The target is the UPF0235 protein ENV68_00460 from Burkholderiales: MSSSARYPAWLHSDGAATLLDVHVVPNARRTQLDGEHGDMLRVRLGAPAVDGKANAAMTDFLATCCAVPRRDVQIRSGLAARRKRVRIEAPADAVWLRLSVLLQQSG

The starting design is a 73-residue minibinder: SVEEQILKILRIIKQLKNQMKELKRMMKRNKDGKALRIYRRFYRVIKKERKQALKQLKRLLKEREKEKKKSSQ

The site centres on a target helix bearing D93, A94, L97, R98, V101 and Q105, with A67, A90 and P91 in nearby loops. The binder's first helix lies along target L97 and V101, while its second reaches the loops and target R98. All structures and binding effects here are inferred by computation, not observed.

Mutations are always in the binder. Each design is made from, and compared with, the working design, meaning the best so far.

Is there any predicted binding penalty from L23A with R41E? Yes, a large one. In the starting design, L23 on the first helix rests against target L97, and R41 on the second hydrogen-bonds to the backbone of target A67. Alanine has less reach and glutamate cannot donate that bond. The variant has no reliable placement on the target, so these explanations are inferences.

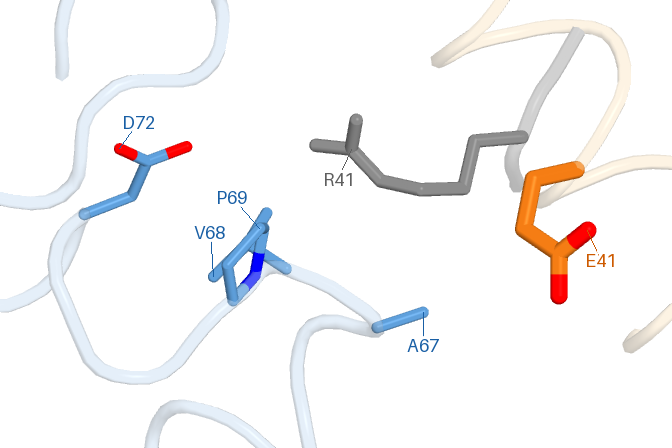
R41E near target A67, P69 and D72, with the old side chain gray, the new one orange and target residues blue. The close-ups each come from a single predicted structure, whose polar contacts are dashed; some don't hold up in repeat predictions, and the text doesn't count them.

Do I12E and L23S make this a weaker binder? Yes, it is predicted to be far weaker, with no dependable binding arrangement. I12 ordinarily touches target Q105 and L23 touches target L97. Both mutations replace a hydrophobic side chain with a polar one, which probably undermines the first helix's packing.

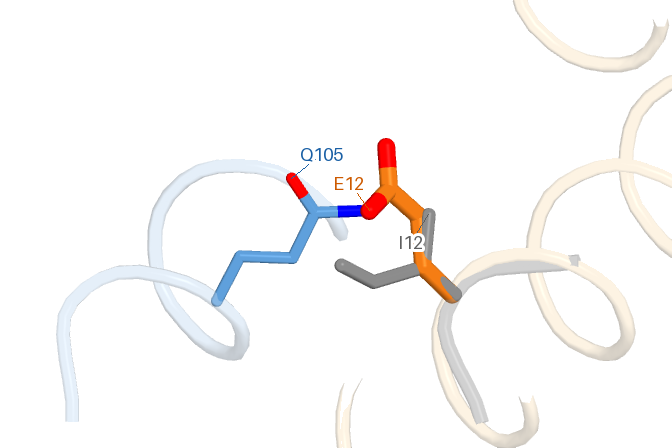
I12E beside target Q105, overlaid on the working design's pose.

Can you tell whether R41E with F42K compromises binding? Modelled binding is severely compromised, and the complex is left uncertain. Besides removing R41's hydrogen bond, this design replaces the F42 ring that fits among target C66, A67, A90, A94 and R98. Lysine would bring positive charge into a mostly nonpolar spot beside an arginine.

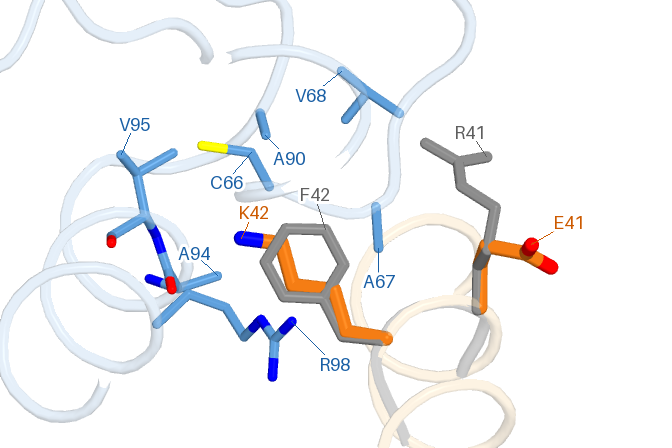
F42K and R41E near target A67, A94 and R98, overlaid on the working design's pose.

Do L16K and A35K carry a binding penalty? None; the prediction is a bonus, and this becomes the working design. A35 only grazes target P91, whereas the longer K35 lies against both P91 and target A16. L16 has no consistent partner, and K16 sits near the like charge of target R98. Q15 also loses a hydrogen bond to target Q104. The added loop contact is a plausible source of the gain, though neither mutation is tried alone.

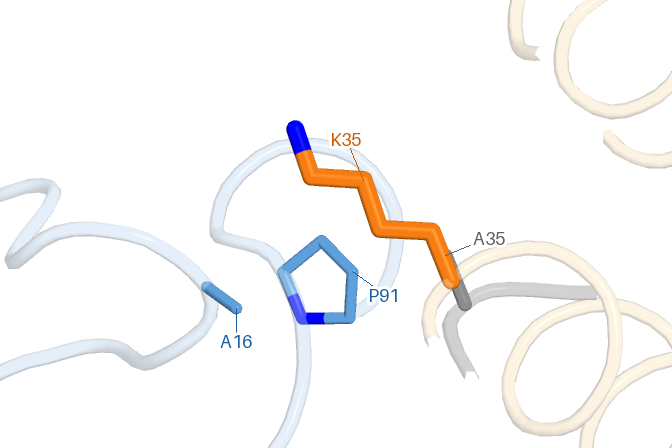
A35K beside target A16 and P91.

Is the binder weaker with Q15D and M26F? No, predicted binding is essentially unchanged, and the pair is not kept. On the first helix, D15 retains the contact with target V101 and the hydrogen bond to target Q105, though it no longer packs against Q105. F26 covers target D93 and L97 just as methionine does.

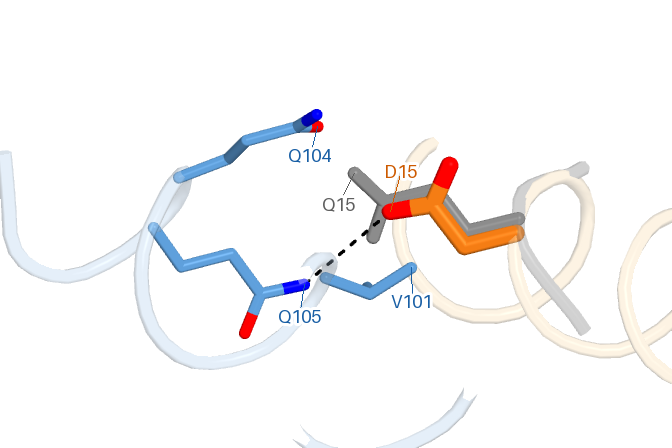
Q15D with target V101, Q104 and Q105.

Is binding compromised by M26F with F42I? It isn't; it is predicted to strengthen, and both mutations enter the working design. F26 keeps methionine's partners, while I42 retains only target A67 from phenylalanine's broad set. Q19 shifts its hydrogen bond from the backbone of target L97 to target R98, and R41 approaches the like-charged target R71. The contacts do not readily explain the gain, though the smaller residue may let the helices settle better.

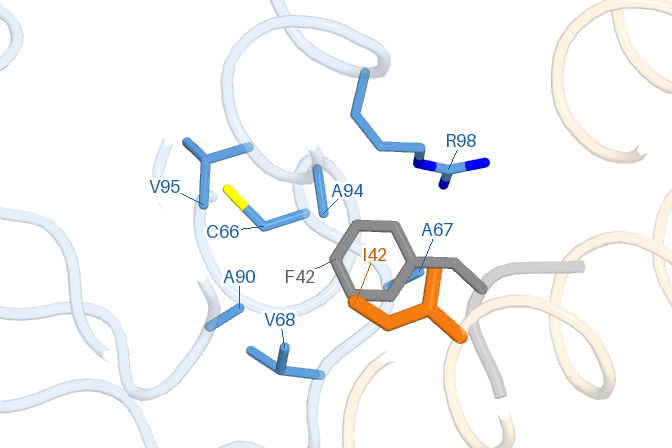
F42I among target C66, A67, A90, A94 and R98.

Any binding penalty from L23W and Y39I? Yes, a heavy one is predicted, and no credible complex emerges. Tryptophan may be too bulky where L23 meets target L97. On the second helix, Y39 lies against target P91, D93 and A94 and hydrogen-bonds to D93, a bond isoleucine cannot make.

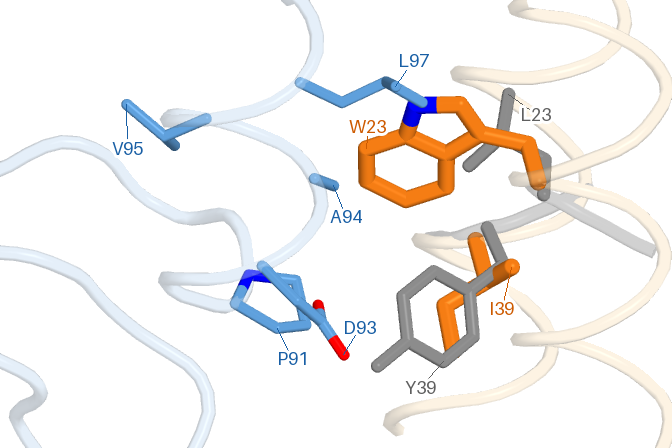
Y39I and L23W near target P91, D93 and L97, overlaid on the working design's pose.

Do K34S and V45P weaken the binder? Yes, greatly in the prediction, which cannot place it with confidence. In the working design, K34 touches target A16 and V45 touches target A67. Serine shortens the first reach, and proline, lacking a backbone NH, probably distorts the second helix.

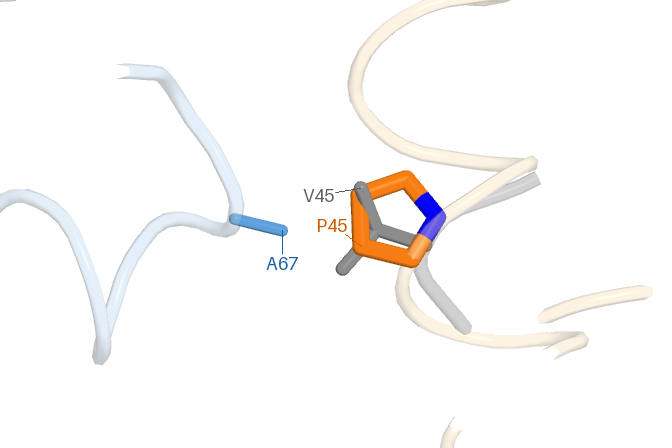
V45P beside target A67, overlaid on the working design's pose.

Can you say whether Q19K with E22L compromises binding? Yes, computed binding falls sharply. Both first-helix positions still touch target L97, and K19 also reaches target V101, but Q19's hydrogen bond to target R98 is gone. A further positive charge near that arginine may be costly, though E22L could share the blame.

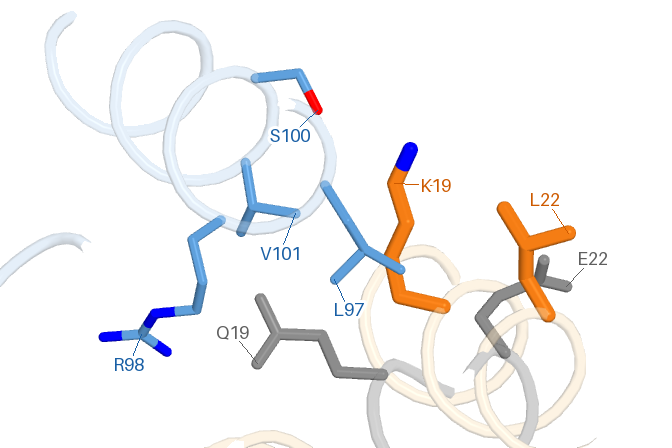
Q19K and E22L near target L97, R98 and V101.

Is there a penalty for F26Y with I42V? None is predicted, and no bonus either, so the working design stands. Y26 still covers target D93 and L97, and V42 still meets target A67, while Q19's hydrogen bond returns to the backbone of target L97. These conservative swaps seem to preserve the needed shapes.

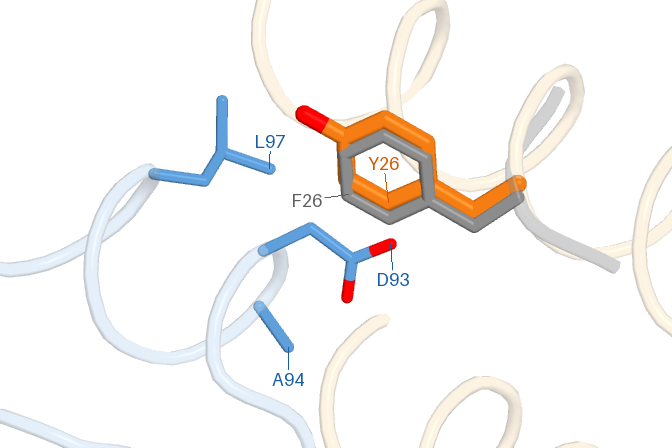
F26Y against target D93, A94 and L97.

Do L23F and I38P make a weaker binder? Yes, a far weaker one by prediction. F23 adds target A94 to its contact with L97, but P38 keeps only target P91, losing A90. K34 and K35 both leave target A16, and Q19 stops packing on target L97. Proline may disturb the second helix, or the larger ring may shift the fit.

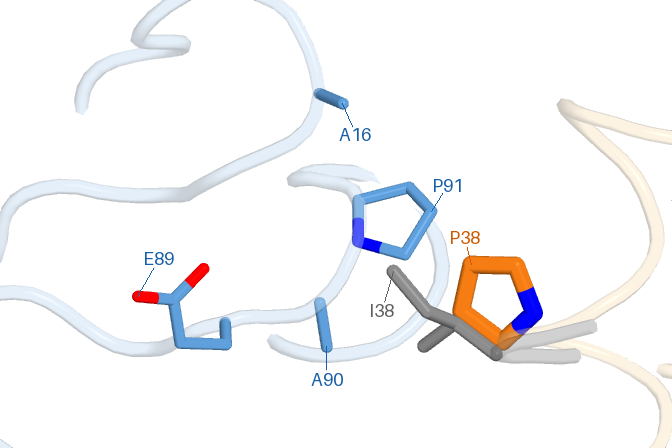
I38P near target A16, A90 and P91.

Would Q19S with I46M compromise binding? No, modelled binding is intact but no better, so neither is adopted. S19 still touches target L97 but gives up the hydrogen bond to target R98, suggesting that bond is dispensable. On the second helix, M46 lies against target R98 as isoleucine does.

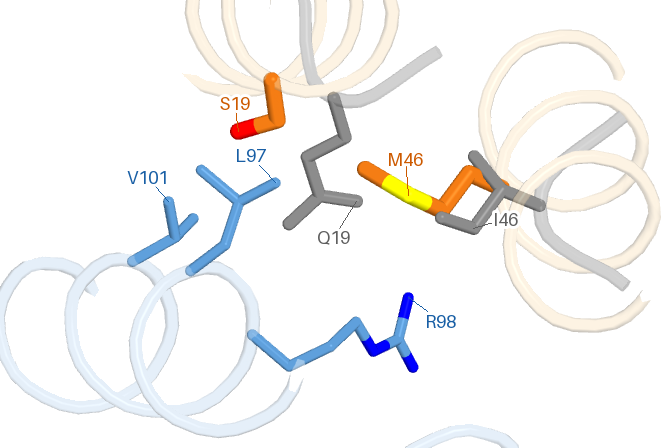
Q19S and I46M with target L97, R98 and V101.

Any binding penalty from Q15K with Y39F? Yes, a clear predicted penalty. K15 stays against target V101 but loses the hydrogen bond to target Q105. F39 keeps target P91 and A94 but, without a hydroxyl, lets go of target D93. Q19 also loses its bond to target R98. These lost polar contacts plausibly add up to the decline.

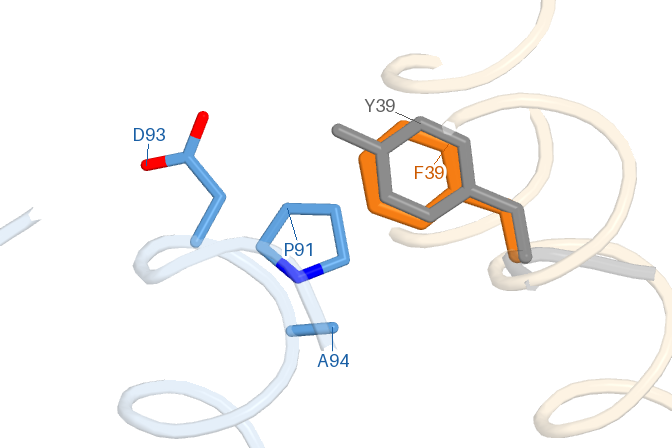
Y39F beside target P91, D93 and A94.

Does I42G with E49D leave the binder weaker? Yes, it is expected to be much weaker, with no trustworthy position on the target. Glycine removes the side chain that meets target A67 and tends to loosen a helix. Aspartate keeps the charge of E49 but may be too short for its salt bridge to target R98.

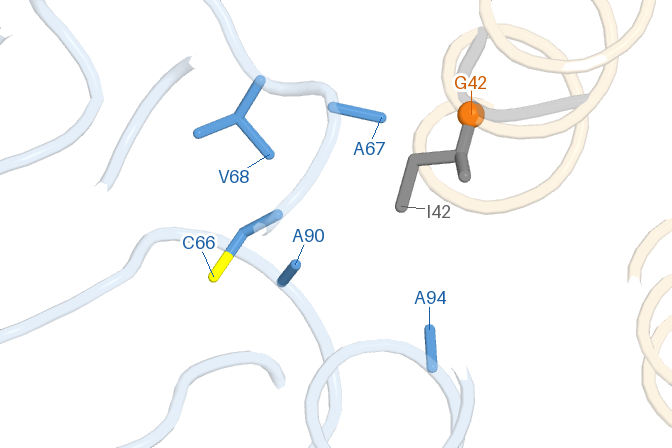
I42G near target C66, A67 and A94, overlaid on the working design's pose.

Can you tell if Q19M with I38S compromises binding? It doesn't; predicted binding strengthens, making this the working design. M19 trades glutamine's hydrogen bond for packing across target L97, R98 and V101. S38 keeps target P91 and gives up A90. A flexible, uncharged side chain on that largely hydrophobic stretch is the likelier benefit, although the two mutations are not separated.

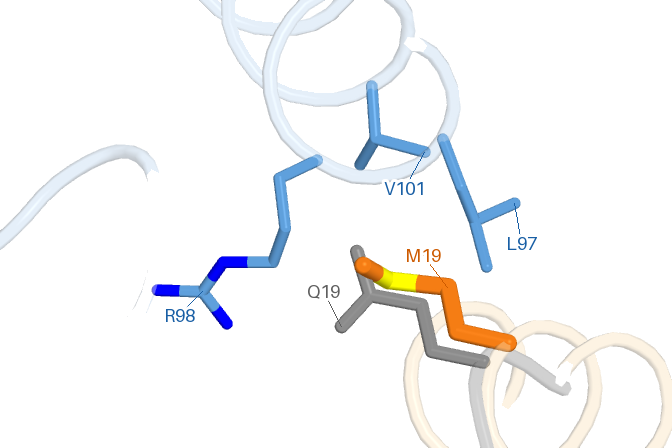
Q19M against target L97, R98 and V101.

Do L23V and K35L bring a binding penalty? The prediction shows neither penalty nor bonus, and they are not carried forward. V23 only brushes target L97, while F26 gains a contact with target A94, perhaps compensating. L35 meets target A16 and P91 as lysine does, suggesting that reach matters more than charge there.

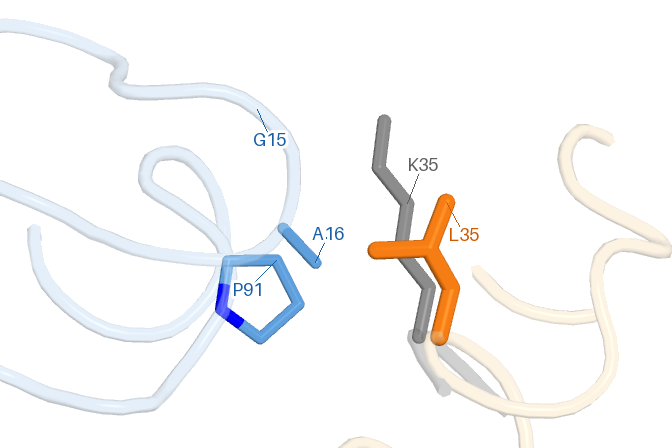
K35L near target G15, A16 and P91.

Is this a weaker binder with Q15N and F26E? Yes, predicted binding is far weaker. N15 preserves the contact with target V101, but E26 loses target L97 and sets a negative charge against target D93. Repulsion and lost hydrophobic cover are the probable causes.

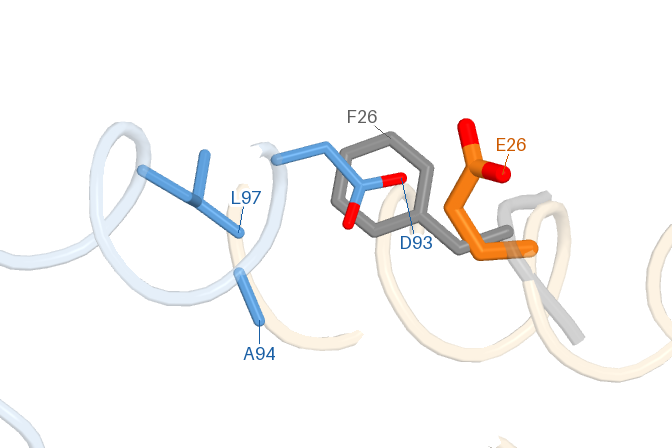
F26E beside target D93, A94 and L97.

Would you expect L23G with E49Y to compromise binding? It does, severely in the prediction, and the binder's placement becomes unreliable. Glycine leaves no side chain to meet target L97, and tyrosine cannot replace the salt bridge from E49 to target R98. Either loss could be responsible.

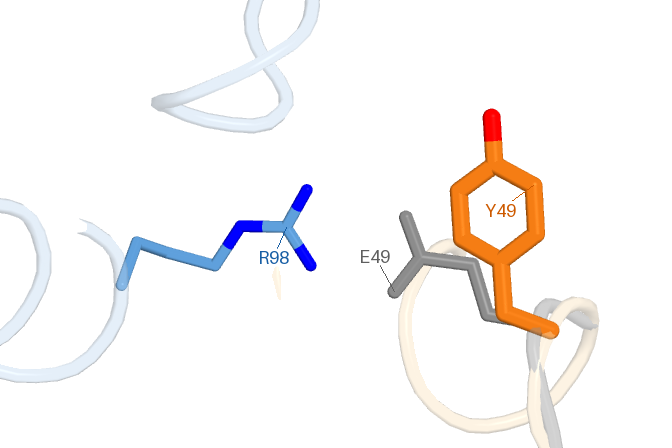
E49Y near target R98, overlaid on the working design's pose.

The best design overall carries L16K, Q19M, M26F, A35K, I38S and F42I. It is predicted to bind far better than the starting design, through a confidently modelled interface.

Its sequence is: SVEEQILKILRIIKQKKNMMKELKRFMKRNKDGKKLRSYRRIYRVIKKERKQALKQLKRLLKEREKEKKKSSQ

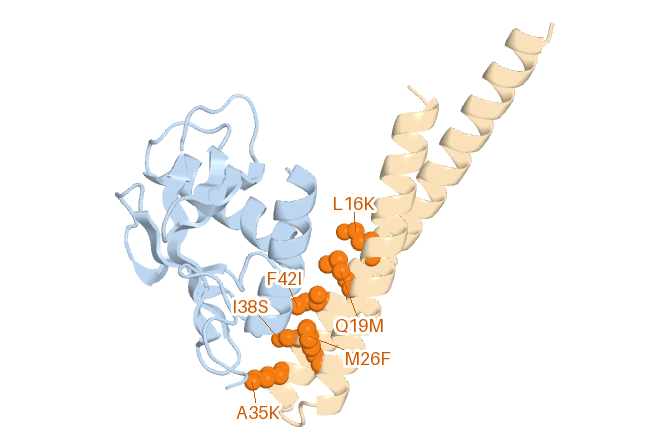
The whole final complex, with the target pale blue, the binder pale orange and side chains that differ from the start as orange spheres.

Because the mutations come in pairs, preferences at single positions remain inferences. The predictions favor hydrophobic cover over target L97 and V101: methionine at binder position 19, leucine or perhaps valine at 23, and phenylalanine or tyrosine at 26. On the second helix, they favor a long side chain at 35 for target A16 and P91, and a compact, branched one at 42 for target A67. Position 38 can be as small as serine.

Around this packing, the best model has binder Y39 hydrogen-bonded to target D93, and salt bridges from binder R29, R41 and E49 to target D93, D72 and R98, respectively. The predictions argue for keeping Y39, R41 and E49, and against proline in the second helix, tiny or aromatic residues at 23, lysine at 19, lysine or glycine at 42, and negative charge at 26.